Q: The target is a DUF192 domain-containing protein, possibly just one domain of it: MKLGNLWQYAIIAFSLAIASPTAALEQVPVLIHAGGSTYKFAAEIADTAEERSQGLMFREKLAANEGMLFLYPTAKPVSFWMKNTPLPLDLLFIGGEGRIIHVASMAVPFDTSPISSNGPAQAVLEILGGSAAQLGIKPGDLVEWPAQPTQPTP

The starting design is a 70-residue minibinder: MEREKLLFNGREIEDPEAFKKIIAFLEENGYDINADYEFYYSEEEENYYFEADGKDYYYSIEEKEVFKDE

This is the structural model for those sequences.
């Protein structure tokens, strides 16, 4: 049994009572299918302009099975940088069909050089730097999460 | 009439070519590239307006350069 959006309703009500940077983003399971294996991450969702802008800025800890999933209403070219971001990250740029179009490995903390999606991205998944190489995650791999309006089939 | 505020200070770069030039300008003039800057886009003028250390500037999309906003 999935408790899908119950957390979301509780967090929204709680967040309205706390007027500060204690924004607890909804977490969802994200599945990455790489090399015949499936890897599960617990990812916070950033799906408003303000949430995406904040991202993982100022975060000093991220577990190996955690991440942040940035969602866009339509697929478009996007660019990121590591401004105010102390964690080394891998950025997985994901196209409109849930397939990775580009992997930016080991983005350097605080580096303001632009990191381009190299194509239209519908989502970006950020995980700890080095994870993509360690797990064999590559362009073309399928990524799934439960909030997708149309779920990709295996 | 009214300029649209942009979120240049976050993780996402809306116009990478403009940001690259603006960052280079800030570094060359000794500004802190990690400070928060408020940016405003004017579609009619095709400029990004910002302030650094009390001085007003704009990046011209057409000319691909930063100018003082006099």
């Amino acid at each position: 049994m999935k408790l899908g959006n119950l957390w979301q309703y509780a967090i929204i009500a709680f967040s309205l009572a706390i007027a500060s940077p204690t924004a607890a983003l909804e977490q969802v399971p994200v599945l990455i299918h790489a090399g015949g294996s499936t890897y599960k991450f617990a990812a916070e969702i950033a799906d408003t302009a303000e949430e995406r802008s904040q991202g993982l800025m100022f975060r000093e800890k991220l577990a190996a099975n955690e991440g942040m999933l940035f969602l866009y209403p339509t697929a478009k070219p996007v660019s990121f940088w590591m401004k105010n971001t102390p964690l080394p990250l891998d950025l997985l740029f994901i196209g409109g069909e849930g397939r990775i179009i580009h992997v930016a490995s080991m983005a350097v903390p605080f580096d303001t050089s632009p990191i381009s999606s190299n194509g239209p991205a519908q989502a970006v998944l950020e995980i700890l730097g080095g994870s993509a190489a360690q797990l064999g995650i590559k362009p073309g791999d399928l990524v799934e999460w439960p909030a997708q309006p149309t779920q990709p089939t295996p | 009439m009214e300029r649209e505020k942009l979120l240049f200070n976050g993780r996402e770069i809306e116009d990478p070519e403009a940001f690259k030039k603006i960052i280079a300008f800030l570094e060359e003039n000794g500004y802190d590239i990690n400070a928060d800057y408020e940016f405003y886009y004017s579609e009619e003028e095709e400029n990004y307006y910002f302030e650094a250390d009390g001085k007003d500037y704009y990046y011209s999309i057409e000319e691909k350069e930063v100018f003082k906003d006099e």

What is the site like?

A: It centres on a target loop running from S79 to T85, which includes the aromatic F80 and W81. Nearby are the helical A49, E50, R52 and S53, the strand residues Y72 and E126, and the loop residues M57, F110, T112 and P114. Every structure here, and every gain, loss or lack of change, is computed rather than measured.

Q: Predict the consequence of the binder replacement E27K for target engagement.

A: Probably stronger engagement, and this becomes the working design. E27, in helix 1, has no lasting target contact, whereas lysine grazes target T112, and binder I33 now rests against T112 too. The charge reversal may help this edge settle.

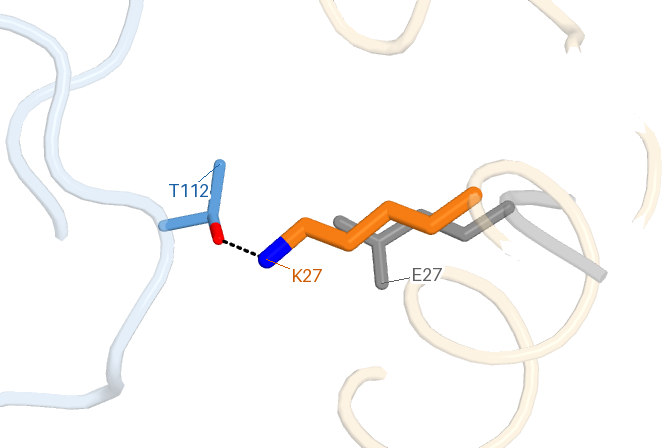
E27K near target T112, with the old side chain gray, the new one orange and target residues blue. Dashes in these pictures mark polar contacts in a single prediction; only those that persist from model to model count as bonds in the text.

Q: Would the P16L mutant be predicted to bind more weakly than the working design, or more strongly?

A: Far more weakly, most likely, so it is dropped. P16, in helix 1, only brushes target S79, and the mutant cannot be placed reliably on the target. That faint contact does not explain so large a loss.

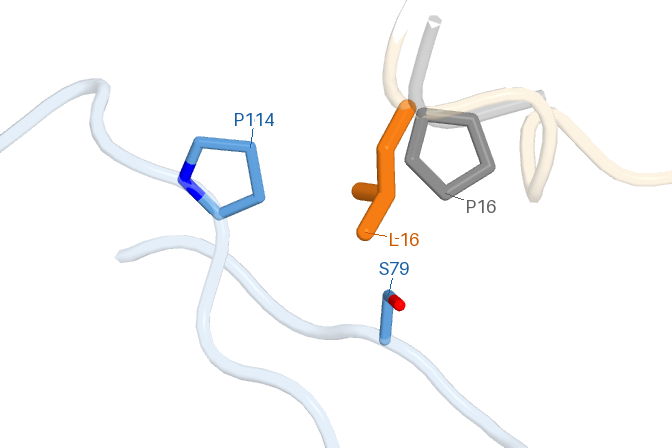
P16L beside target S79 and P114.

Q: Is E12I+I13F+I33Y predicted to strengthen or weaken binding?

A: To weaken it greatly, leaving no dependable pose. Among these loop residues, E12 forms a salt bridge with target R52 and a hydrogen bond with Y72. I13 nestles against target S79, F80, W81 and P114, and I33 against T112. Lost charge or aromatic crowding could be responsible.

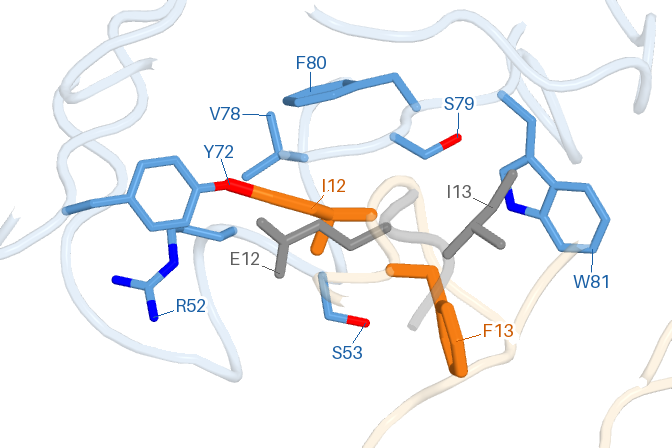
E12I and I13F among target R52, Y72, S79, F80 and W81.

Q: Tell me whether G10Q+R11S affects binding.

A: It seems to: predicted binding weakens sharply, with no clear bound arrangement. Both loop residues hydrogen-bond to target W81. R11 also lies against target S53, M57 and F80 and forms a salt bridge with E126. Serine lacks that reach and charge, while glutamine may restrict a turn that glycine allows.

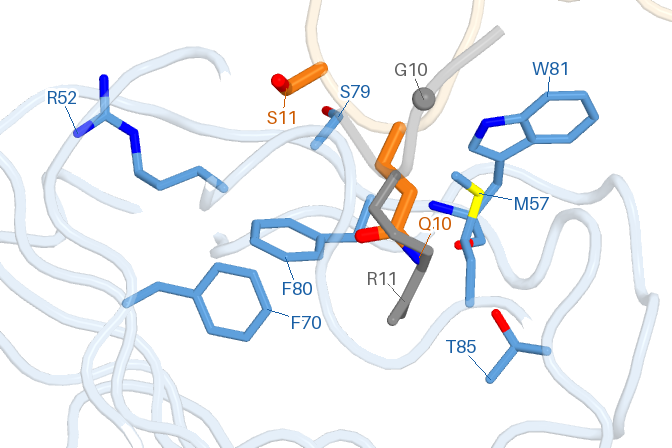
G10Q+R11S with target M57, F80, W81 and T85.

Q: True or false: N9D+I33P would cost the binder some predicted binding.

A: False; it is predicted to gain, and both loop replacements are kept. Position 9 still skims target M57 and K83, and proline preserves position 33's backbone hydrogen bond to K83 and its packing on T112. Elsewhere, binder E12 gains a salt bridge to target K76, and binder P16 and I23 settle against S79 and T112 respectively, though some packing on target F80 and P114 goes. Proline may stiffen its loop usefully, but neither replacement is isolated.

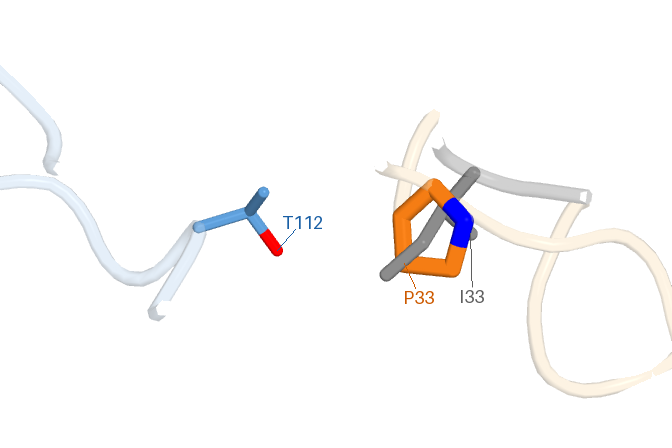
I33P next to target T112.

Q: What is E12F+I13A+N34L expected to do to target engagement?

A: Probably weaken it severely; no trustworthy pose emerges. Phenylalanine cannot reproduce E12's polar bonds to target Y72 and K76, and alanine removes most of I13's packing surface. N34, also in a loop, hydrogen-bonds to the backbone of target N84 and F110, which a leucine side chain cannot do. Any of these could matter.

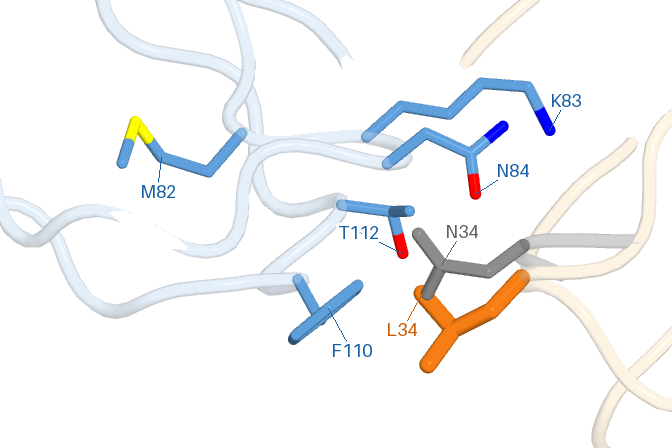
N34L near target K83, N84 and F110.

Q: Would I23V+A35K be expected to bind more weakly than the working design, or more strongly?

A: Much more weakly, most likely, and its placement is uncertain. I23, in helix 1, leans on target W81 and T112, while loop residue A35 makes a backbone hydrogen bond to target K83. Valine trims the first and lysine adds length and charge to the second; this mutant alone cannot separate their effects.

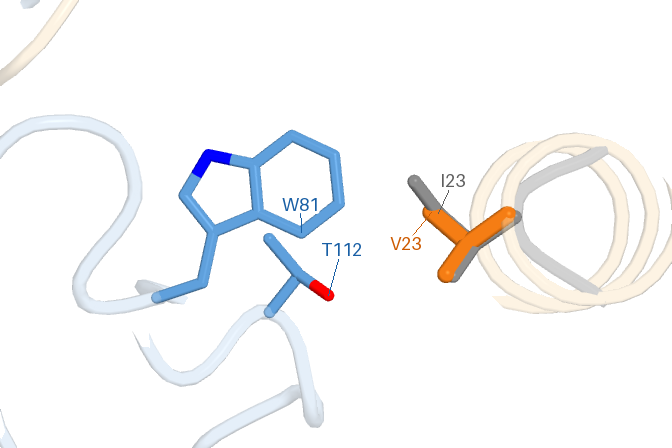
I23V facing target W81 and T112.

Q: Is F39N predicted to strengthen or weaken binding?

A: To weaken it greatly, with no convincing complex. Loop residue F39 has no persistent target contact, so the interface offers no explanation. Its ring may support the binder's own fold in a way that small, polar asparagine cannot.

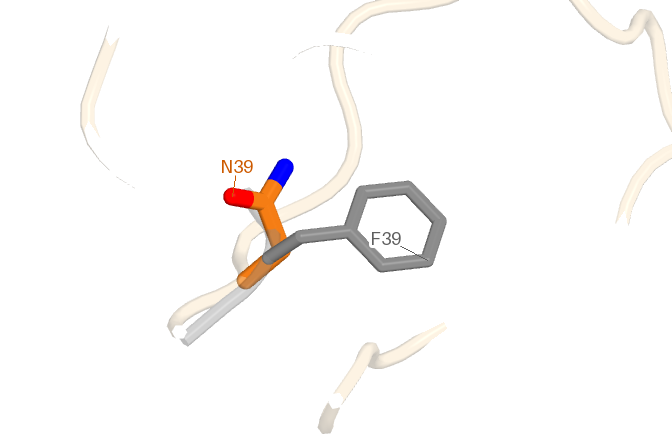
F39N, with no target residue close enough to draw.

Q: Tell me whether F8Y+R11A+K27R changes binding.

A: It seems to: modelled binding falls steeply, and the pose is unresolved. Loop residue F8 only grazes target W81 and K83, as K27 does T112. Alanine removes R11's salt bridge to target E126 and its hydrogen bond to T85, making it the likeliest culprit, though the other replacements may contribute.

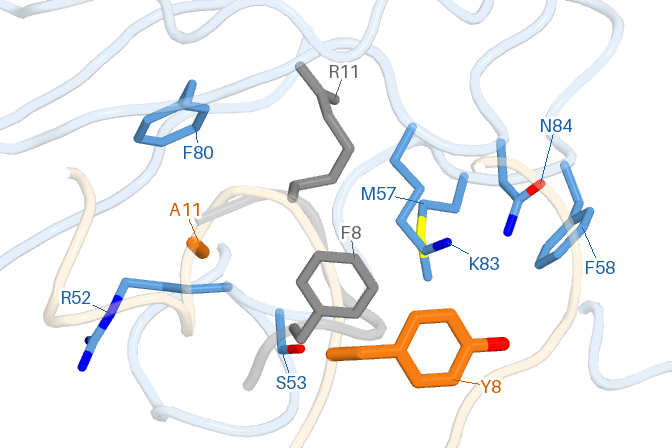
R11A and F8Y near target S53, M57, F80 and K83.

Q: True or false: I23V alone would cost some modelled binding.

A: False; predicted binding improves, and V23 joins the working design. Valine still meets target W81 and T112 with one carbon fewer. Binder E12 regains target F80 but loses K76, and binder F19 comes off target W81, so the contacts give no clear reason for the gain. The result does implicate A35K in the earlier pair's loss.

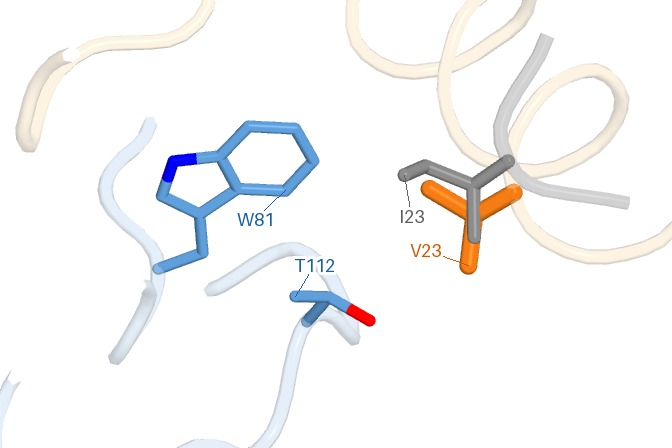
I23V alongside target W81 and T112.

Q: Predict the consequence of R11L+P33Y for engagement.

A: Probably far weaker engagement, without a reliable pose. Leucine is hydrophobic enough for target M57 and F80 but cannot replace R11's polar bonds to T85 and E126. Tyrosine puts a large ring where compact P33 meets target T112. Either could be at fault.

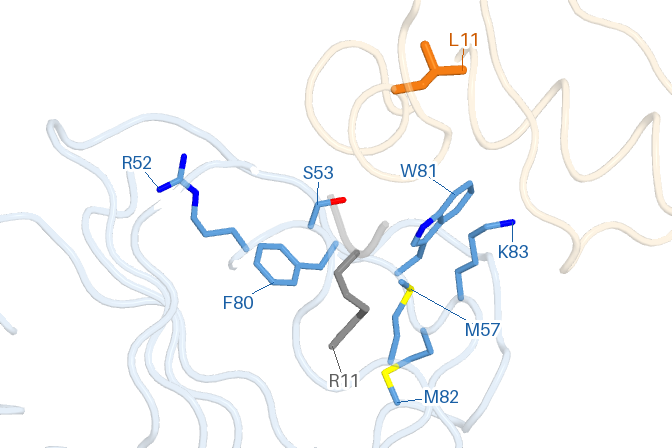
R11L among target S53, M57, F80 and W81.

Q: Would I13F alone be predicted to bind more weakly than the working design, or more strongly?

A: Far more weakly, most likely. Phenylalanine keeps the backbone hydrogen bond with target S79 but loses isoleucine's packing against S79, F80, W81 and P114. The binder shifts: its E14 picks up target R52 and Y72, while its K20 leaves P114 and its N34 loses a backbone bond to N84. The ring appears too bulky for this spot.

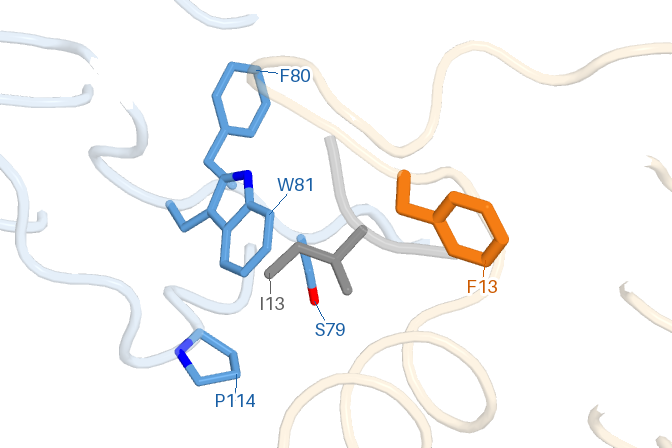
I13F with target S79, F80, W81 and P114.

Q: Is F8W+K27T+N34L expected to strengthen or weaken binding?

A: It is expected to weaken it heavily, and no credible placement remains. F8 and K27 touch the target only lightly, whereas N34 rests against target K83 and F110 and bonds to the backbone of N84 and F110. Losing that amide is again a plausible cause, although N34L has company both times.

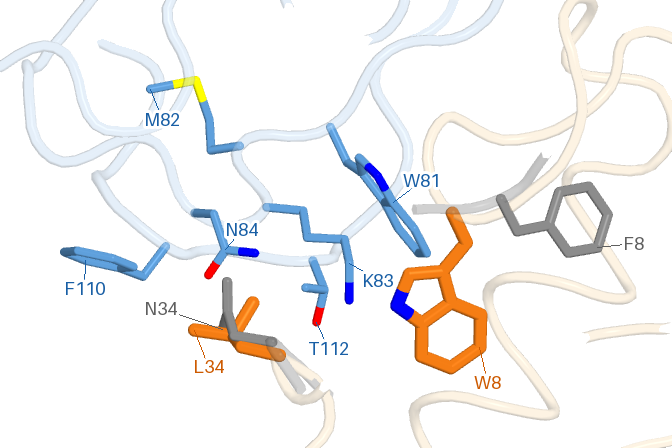
N34L and F8W near target W81, K83, N84 and F110.

Q: Tell me whether P16D affects binding.

A: It seems to: predicted binding drops sharply, leaving the pose in doubt. P16 now sits against target S79 and P114. Aspartate may be poorly suited because it brings a charge next to the nonpolar ring of P114.

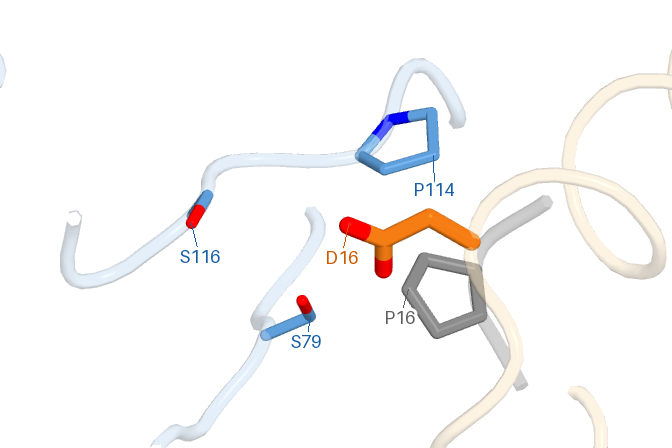
P16D near target S79, P114 and S116.

Q: True or false: D9F+P16L+E65K would cost some predicted binding.

A: False; computed binding improves, and all three enter the working design. Where D9 only brushes the target, F9 packs against target W81 and makes a backbone hydrogen bond to K83. L16 keeps target P114 but gives up S79, and position 65, in strand 4, has no steady contact either way. The pose shifts, bringing binder L7 onto target A49 and E50, while binder R11 loses its bond to T85 and V23 leaves W81. The new aromatic packing may help, but no replacement can take sole credit. Since P16L alone fares badly in an earlier design, its effect seems to depend on context.

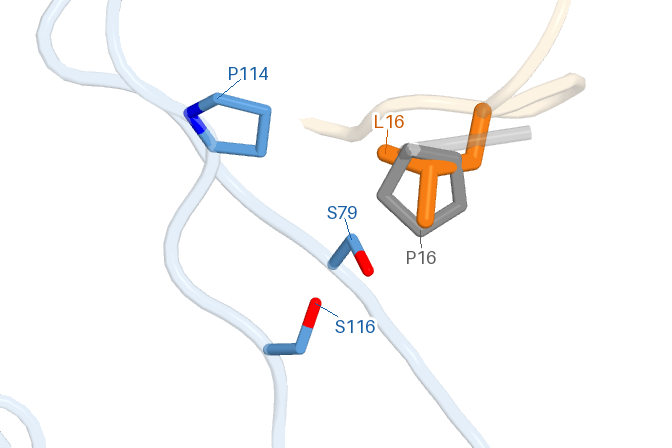
P16L with target S79, P114 and S116.

Q: Predict the consequence of M1E for engagement.

A: Probably no real change, so M1 stays. Neither side chain holds a target contact from this loop position at the start of the binder.

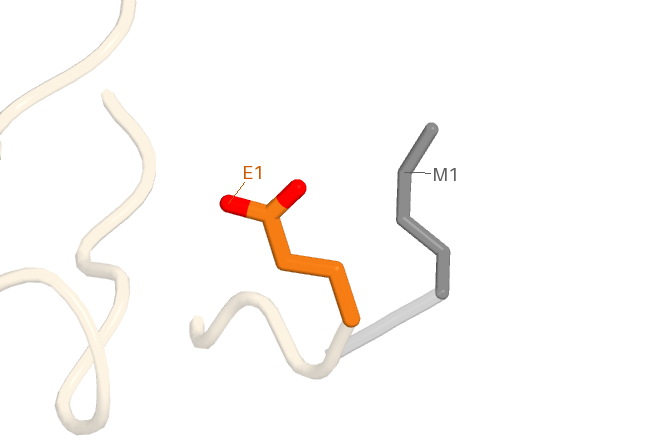
M1E, with no target residue near enough to show.

Q: Which design comes out best overall?

A: The one carrying N9F+P16L+I23V+E27K+I33P+E65K relative to the start. It is predicted to bind far better, with a confidently modelled interface: MEREKLLFFGREIEDLEAFKKIVAFLKENGYDPNADYEFYYSEEEENYYFEADGKDYYYSIEEKKVFKDE

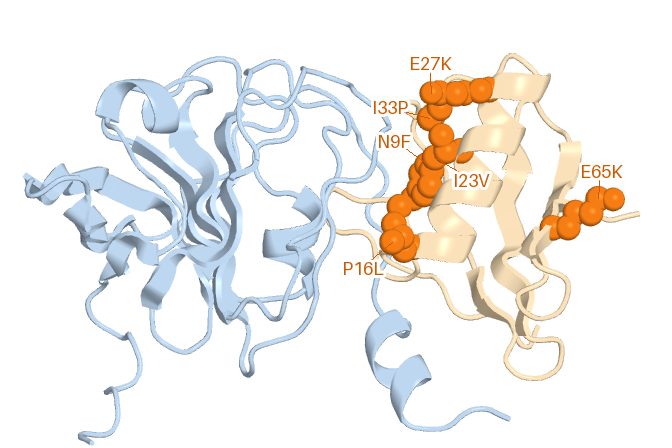
The whole final complex, with the target pale blue, the binder pale orange and side chains that differ from the start as orange spheres.

Q: What does this target want from a binder?

A: The predictions favor a loop that hydrogen-bonds through its backbone to target S53, S79 and W81. On that loop they favor a long, positive R11 for target E126, an acidic E12 for target R52 and Y72, and a branched, aliphatic I13 against target F80, W81 and P114. An aromatic F9 beside target W81 also appears to fit.

Around this core, they favor hydrophobic binder residues L16 and F19 at target P114, a small V23, K27 and a compact P33 at target T112, and the N34 amide against the backbone of target N84 and F110. Of the gains, only E27K and I23V are shown individually.

They disfavor phenylalanine at binder position 13, aspartate at 16, asparagine at 39 and probably lysine at 35, and leucine at 16 succeeds only alongside other changes. Removing the polar groups of binder R11, E12 or N34 also looks costly, though that evidence comes entirely from combined replacements.